Designing a minibinder for ribosomal RNA large subunit methyltransferase H

The target is ribosomal RNA large subunit methyltransferase H from Gluconacetobacter diazotrophicus.

Target sequence: MRLIAVGRMKDRVERDLFQRYAERLSPRLDLVEVAEGRGAPAEIKRREGQALLSALPDRAFAVALDEGGRAHDSLAFARVLERWLGLSRPVCFLVGGAEGLDGPVLARADDTLSLGPMTWPHMLIRGLLAEQLYRARAIASGHPYHRAGRPA

Starting binder sequence: GAERERRRRDREDLRLLVPLLLRYARKAARKVAANPGARRIVEGGEFSVRQLRKFARFYKEMIAASEALD

Here is the predicted structure of the unmutated complex.
Amino acid sequence: MRLIAVGRMKDRVERDLFQRYAERLSPRLDLVEVAEGRGAPAEIKRREGQALLSALPDRAFAVALDEGGRAHDSLAFARVLERWLGLSRPVCFLVGGAEGLDGPVLARADDTLSLGPMTWPHMLIRGLLAEQLYRARAIASGHPYHRAGRPA
Amino acid sequence: GAERERRRRDREDLRLLVPLLLRYARKAARKVAANPGARRIVEGGEFSVRQLRKFARFYKEMIAASEALD
Repeated sequence: MRLIAVGRMKDRVERDLFQRYAERLSPRLDLVEVAEGRGAPAEIKRREGQALLSALPDRAFAVALDEGGRAHDSLAFARVLERWLGLSRPVCFLVGGAEGLDGPVLARADDTLSLGPMTWPHMLIRGLLAEQLYRARAIASGHPYHRAGRPA
Repeated sequence: GAERERRRRDREDLRLLVPLLLRYARKAARKVAANPGARRIVEGGEFSVRQLRKFARFYKEMIAASEALD
């Protein structure tokens, strides 16, 4: 799996959290960081979108993290992730910067994902995604890593 | 055993996540205090403070439940 995200993760705690979950994942979650855009908000969004799309490998199954995307409970997400991993395509998650994802990115995405009913700070999303992926894999393997329900 | 060790590592990782959520909750609370009319959902308004604290508490309960199994 690959996470393609806008901006460099500078904070040590954020980086350590992401790396601990990413390293425990099977398949592993590799991080690719693309540059933040410059200019007016619309130009930032367009430039970051182009960078995200350029970083996709051939035949990628692209999942856009978007506030309007699909939300899942933990059991449902475990099933969805198992389906994605069974496609024999590189599974790639796309995370925008502060301005969000441009329209062309959403159009390219094969699926969408929401991490709950709020807009997360964009640097916090990476660690939360890695934790949610780890939880989904733990559920699929029969090793419960959770209490009943999930934090929405 | 292997299961006990997995639970211990899970707790270690959650112990990094909880302070991070609380740090973001404090940042959001400061924004609300500085701009009482600030929009509440997108930029760390009062809704975000409540949700970040709720998630932190949920993960703390997971740590406690995991410890109780060991």

All structures and binding outcomes here come from a predictive model, not from measurement.

1. What happens when the starting binder, the first incumbent, has leucine 17 changed to isoleucine and glutamate 61 to arginine? The calculation strongly disfavors the pair, and both are discarded. Binder Leu17, on helix 1, rests against the target's own Leu17, while binder Glu61, on helix 2, has no lasting partner. The variant cannot be placed reliably on the target. Isoleucine's branch near the backbone may spoil the fit, but the charge reversal could also matter.

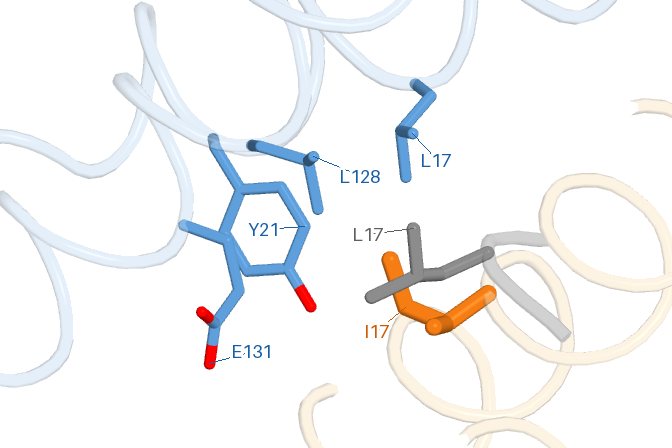
Leucine 17 (gray) to isoleucine (orange), overlaid on the earlier pose, with target Leu17, Tyr21, Leu128 and Glu131 in blue. These views use one predicted model apiece and draw its polar contacts as dashes; some don't hold up in repeat predictions, and the text doesn't count them.

2. How does the binder fare with leucine 17 to threonine, tyrosine 24 to valine, leucine 52 to asparagine and phenylalanine 58 to aspartate? It is expected to be a far weaker binder, so the incumbent stays. Binder Tyr24 hydrogen-bonds to target Glu14 and covers Pro121 and Leu124, while binder Leu52 meets target Trp120. Removing nonpolar surface from both helices plausibly explains why no clear binding mode remains.

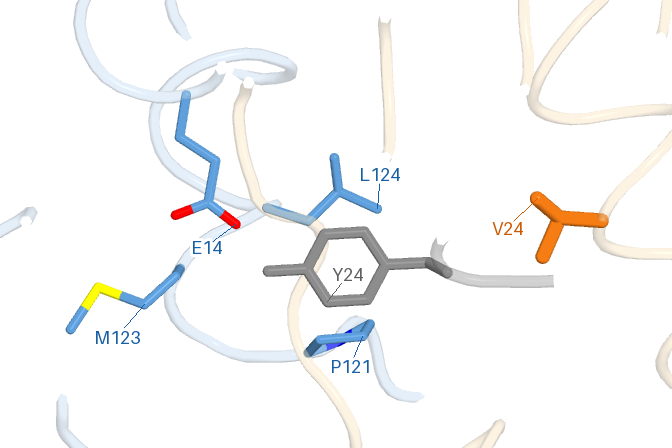
Tyrosine 24 to valine, overlaid on the earlier pose near target Glu14, Pro121 and Leu124.

3. What does arginine 9 to valine do alone? It is predicted to destabilize the complex severely and is dropped. Binder Arg9, on helix 1, lies near the similarly charged target Arg24, so removing it might seem helpful. Yet the variant has no dependable pose, a result the contacts do not explain.

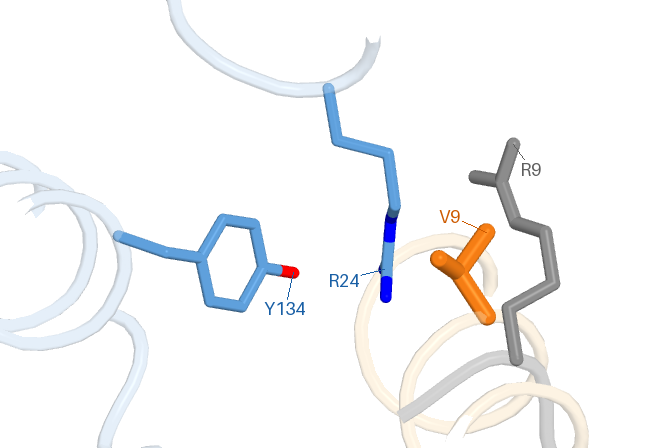
Arginine 9 to valine, overlaid on the earlier pose near target Arg24 and Tyr134.

4. Does leucine 52 to isoleucine, on helix 2, make a difference? The calculation disfavors it, though less heavily than the earlier mutations, and leucine stays. Both side chains lie against target Trp120. Since they match in size and hydrophobicity, shape or leucine's greater preference for helices may separate them.

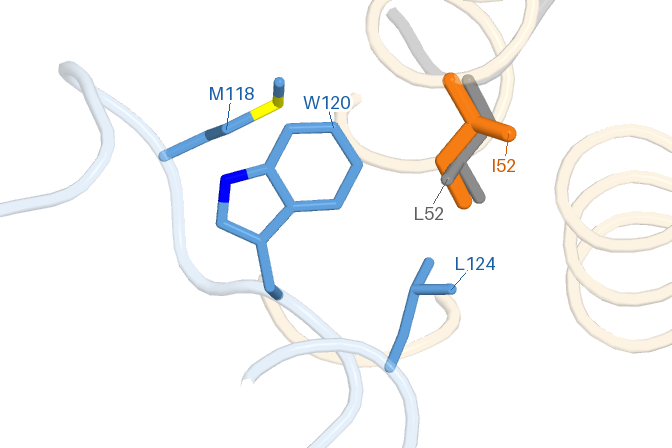
Leucine 52 to isoleucine beside target Met118, Trp120 and Leu124.

5. What follows from arginine 6 to tyrosine? A much weaker binder is expected, and the mutation is set aside. Although near target Arg24, binder Arg6 hydrogen-bonds to target Tyr134 and leans on His143. With tyrosine the placement becomes uncertain, perhaps because a rigid ring cannot reproduce arginine's flexible reach.

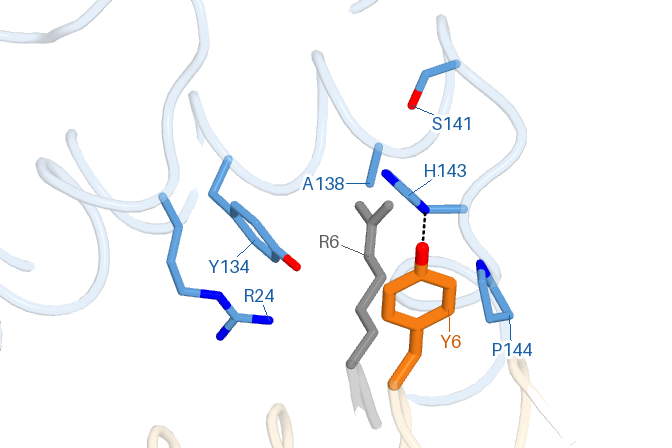
Arginine 6 to tyrosine among target Arg24, Tyr134 and His143.

6. How do arginine 9 to glutamate, tyrosine 24 to glutamine, glutamine 51 to lysine and glutamate 61 to glutamine perform together? They are heavily disfavored by the calculation, leaving the incumbent unchanged. The binder gives up the Tyr24 ring over target Pro121 and Leu124, and puts a charge where its Gln51 touches target Met118. Either could account for the unresolved pose, but this step isolates neither.

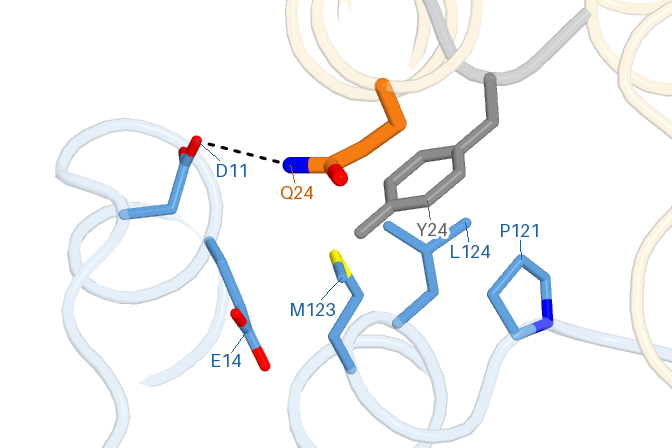
Tyrosine 24 to glutamine near target Glu14, Pro121 and Leu124.

7. What is the effect of arginine 23 to asparagine? The predicted complex is greatly destabilized, so arginine remains. On helix 1, binder Arg23 forms salt bridges with target Asp11 and Glu14. Short, neutral asparagine cannot supply them, which probably explains why the variant finds no settled position.

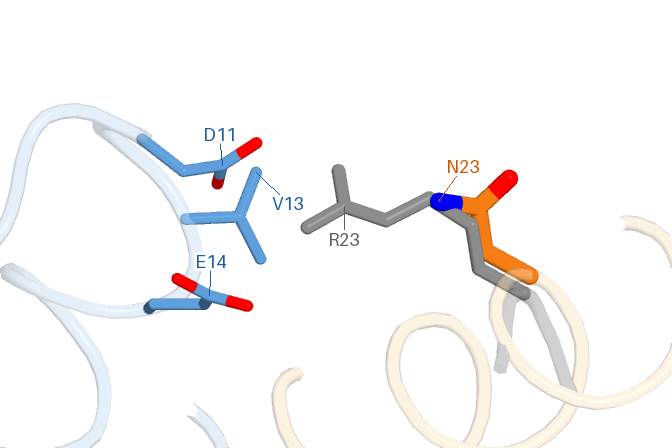
Arginine 23 to asparagine with target Asp11, Val13 and Glu14.

8. Where do leucine 14 to phenylalanine, leucine 16 to phenylalanine, phenylalanine 55 to methionine and glutamate 61 to aspartate lead? The result is expected to bind far more weakly and is not kept. Binder Leu14 touches target Tyr145, and binder Leu16 lies along target Asp16, Leu17 and Arg20. Larger rings may crowd these sites, while methionine removes the binder's ring beside target Trp120. Without a reliable pose, the cause stays open.

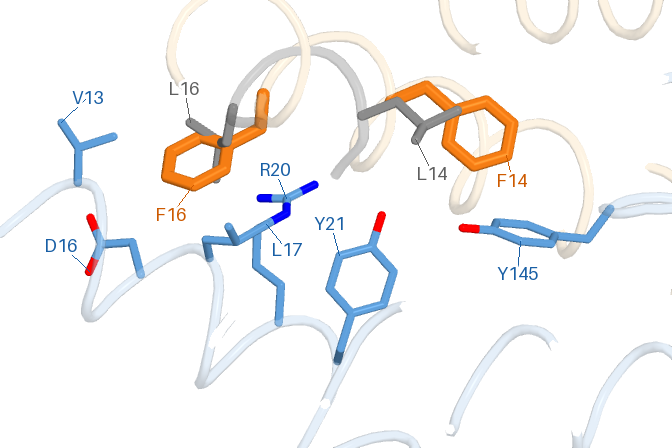
Leucines 14 and 16 to phenylalanine near target Asp16, Leu17, Arg20 and Tyr145.

9. What about arginine 6 to valine, aspartate 10 to glycine, aspartate 13 to tyrosine and leucine 52 to tryptophan? The calculation strongly favors the incumbent, which stays. Binder Asp10 pairs with target Arg24, and binder Asp13 with target Arg20 and Arg24. The variant, whose placement is unclear, loses both acids facing this basic patch. Glycine may also loosen helix 1, though no single mutation can be blamed.

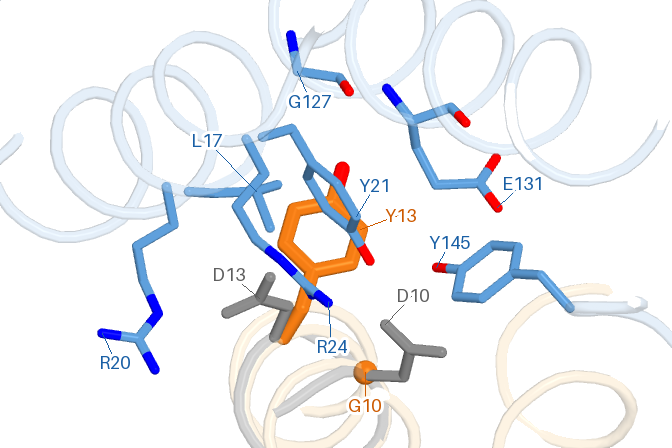
Aspartate 13 to tyrosine and aspartate 10 to glycine, overlaid on the earlier pose near target Arg20, Tyr21 and Arg24.

10. How does the complex respond to aspartate 10 to leucine with phenylalanine 55 to tyrosine? This step is predicted to destabilize it sharply and is rejected. No trustworthy arrangement emerges. Leucine can replace neither binder Asp10's salt bridge to target Arg24 nor its hydrogen bond to target Tyr134. That looks more disruptive than adding a hydroxyl to the binder's ring beside target Trp120.

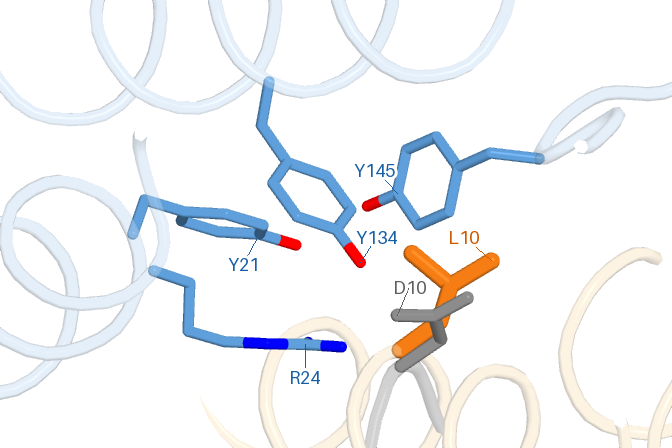
Aspartate 10 to leucine, overlaid on the earlier pose near target Arg24, Tyr134 and Tyr145.

11. What comes of leucine 20 to serine and phenylalanine 55 to histidine? Expected binding is much weaker, and neither is retained. Binder Leu20 nestles among target Val13, Glu14 and Leu124, and binder Phe55 lies on target Trp120. Smaller, more polar replacements probably cover these surfaces poorly, consistent with the lack of a definite pose.

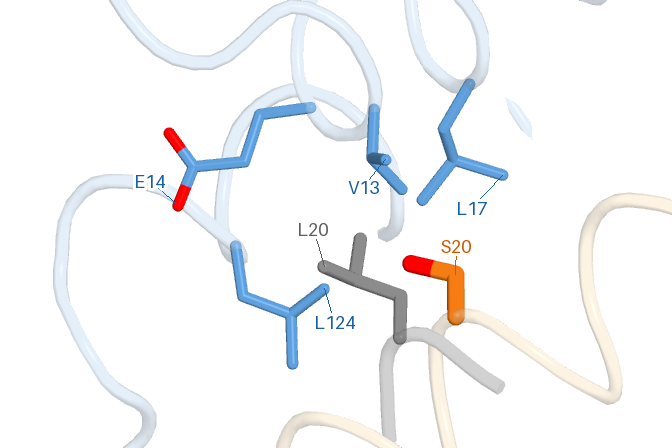
Leucine 20 to serine among target Val13, Glu14, Leu17 and Leu124.

12. How do leucine 21 to valine and arginine 23 to tyrosine compare with the incumbent? They are strongly disfavored by the calculation and go no further. The variant's contacts cannot be assigned, but valine may fall short of target Leu124, which binder Leu21 reaches. As in step 7, the binder also loses the positive charge facing target Asp11 and Glu14.

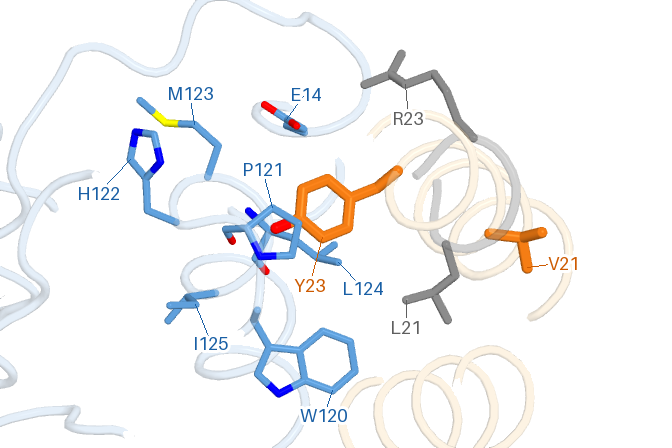
Arginine 23 to tyrosine and leucine 21 to valine, overlaid on the earlier pose near target Glu14 and Leu124.

13. What results from leucine 17 to phenylalanine and methionine 62 to lysine? A large destabilization is predicted, so the incumbent holds. The binding geometry becomes uncertain, and either mutation could be responsible. Phenylalanine may be too bulky against target Leu17, while lysine brings a like charge toward target Arg135, which binder Met62 touches from helix 2.

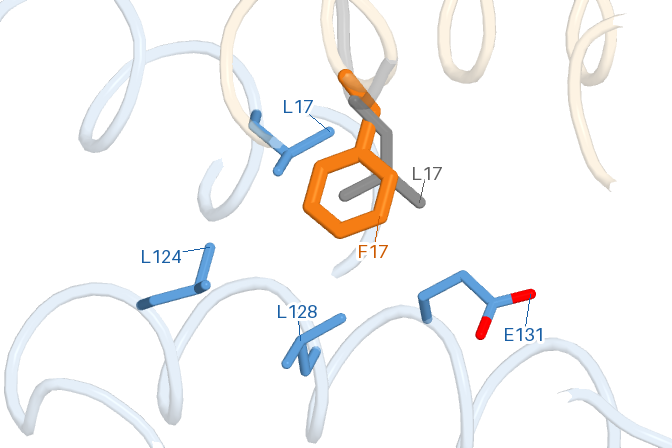
Leucine 17 to phenylalanine, overlaid on the earlier pose near target Leu17, Leu124 and Leu128.

14. What do glycine 44 to alanine and phenylalanine 55 to tyrosine do on helix 2? They are favored by the calculation, and both enter the new incumbent. Binder Tyr55 stays against target Trp120 and adds a hydrogen bond to the backbone of target Leu115, while binder Tyr59 gains one to target Gln132. Binder Ala44, like the glycine, makes no steady contact but may firm up the helix, so the credit cannot be divided. The tyrosine's acceptance here suggests that losing binder Asp10 is the trouble in step 10.

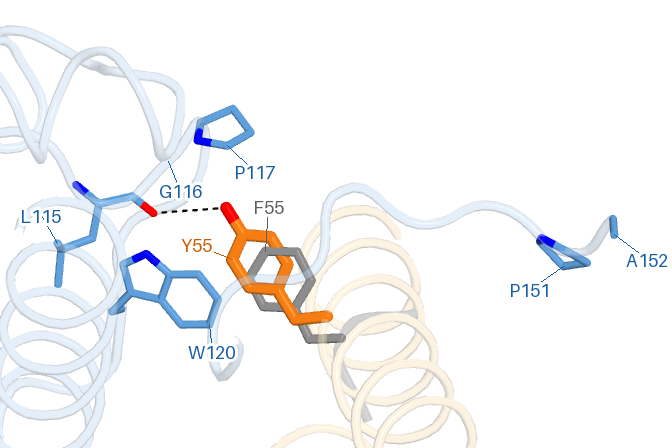
Phenylalanine 55 to tyrosine beside target Leu115, Pro117 and Trp120.

15. How does this incumbent take glutamate 3 to aspartate, leucine 16 to glycine, tyrosine 24 to histidine and alanine 65 to methionine? The variant is expected to be a far weaker binder and is discarded. Binder Glu3 touches target Pro144, binder Leu16 only grazes target Leu17 and Arg20, and binder Ala65 has no regular partner. The loss of a defined pose may reflect glycine within helix 1, or disturbance of binder Tyr24's contacts with target Glu14, Pro121 and Leu124.

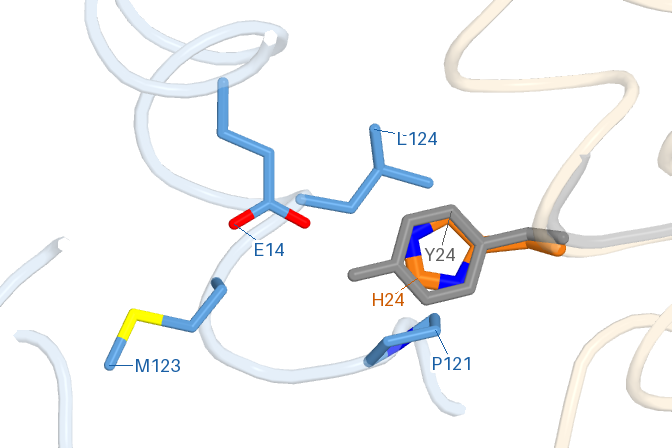
Tyrosine 24 to histidine, overlaid on the earlier pose near target Glu14, Pro121 and Leu124.

16. Does proline 19 to alanine matter? It is predicted to stabilize the complex and is carried forward. Neither residue steadily contacts the target, and binder Tyr59 even loses its hydrogen bond to target Gln132, so contacts do not explain the gain. Proline interrupts helical backbone hydrogen bonding, and alanine probably gives better support to the neighboring interface residues of helix 1.

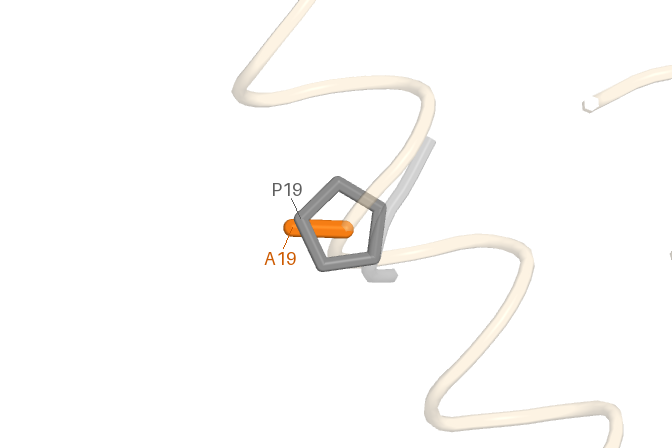
Proline 19 to alanine, with no target residue close enough to draw.

17. And what of alanine 34 to arginine? The calculation is essentially indifferent, and the incumbent keeps alanine. Neither side chain at this helix 1 position engages the target consistently, which may be why added bulk and charge matter so little.

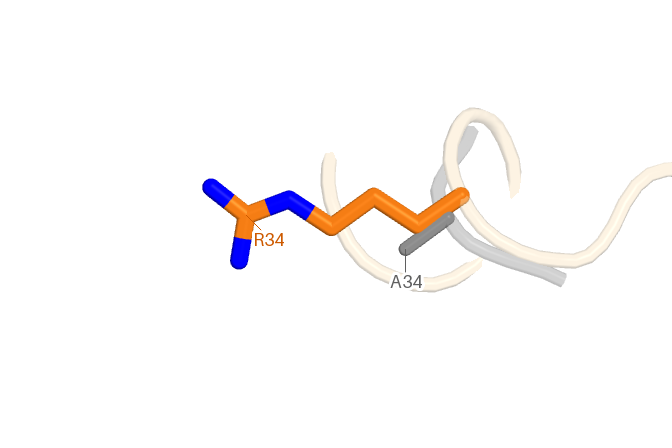
Alanine 34 to arginine, with no target residue near enough to show.

18. What happens with arginine 9 to glutamate, aspartate 13 to alanine, phenylalanine 58 to tryptophan and methionine 62 to aspartate? A stronger binder is expected, and all four join the incumbent. Binder Asp62 trades methionine's contact with target Tyr145 for a salt bridge to Arg135. Binder Glu9 only brushes target Arg24 but removes a like charge, although step 3 shows that removal alone need not help. Binder Ala13 gives up its salt bridges yet still rests on target Arg20 and Tyr21, and binder Leu16 settles against target Arg20. Binder Trp58 loses phenylalanine's contacts with target Arg135 and Gly149 to Pro151. Better charge matching may outweigh these losses, but no mutation is isolated.

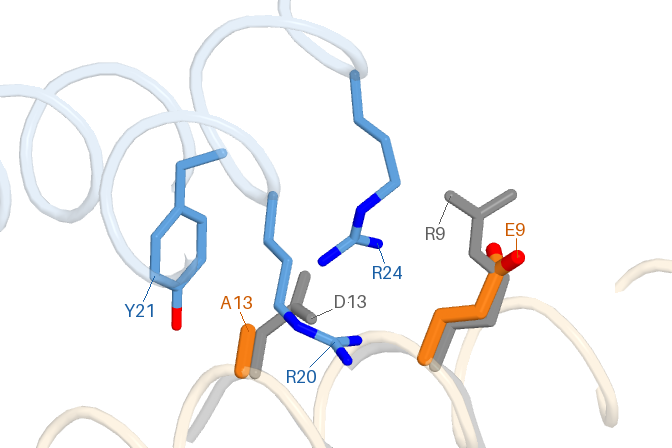
Aspartate 13 to alanine and arginine 9 to glutamate beside target Arg20, Tyr21 and Arg24.

The design from step 18 is the best overall, and the calculation favors it far above the start. It carries the new residues Glu9, Ala13, Ala19, Ala44, Tyr55, Trp58 and Asp62.

Final binder sequence: GAERERRREDREALRLLVALLLRYARKAARKVAANPGARRIVEAGEFSVRQLRKYARWYKEDIAASEALD

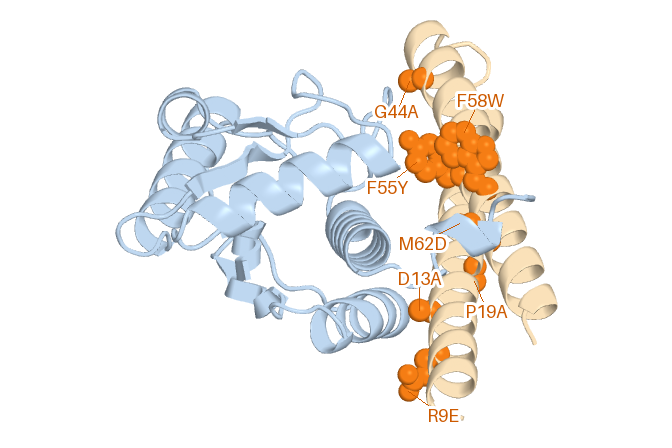
The whole final complex, with the target pale blue, the binder pale orange and side chains that differ from the start as orange spheres.

On binder helix 1, the predictions favor a nonpolar middle between polar anchors. At one end, Asp10 pairs with target Arg24 and joins binder Arg6 in hydrogen-bonding to target Tyr134 and His143. Binder leucines 17, 20 and 21 cover the patch around target Val13, Leu17 and Leu124. Beyond them, binder Arg23 supplies a positive charge for target Asp11, and binder Tyr24 offers a ring to target Pro121 and a hydroxyl to Glu14.

On helix 2, they favor Leu52 and Tyr55 against target Trp120, with the tyrosine reaching the backbone of target Leu115, and an acid at binder position 62 opposite target Arg135. The support for binder Tyr55 and Asp62 comes only from combined mutations.

The clearest things to avoid in the binder, judging from single mutations, are tyrosine at 6, valine at 9, proline at 19, asparagine at 23 and isoleucine at 52. Combined mutations also suggest that the predictions disfavor removing Asp10, replacing Tyr24, or changing the size, shape or polarity of the central leucines.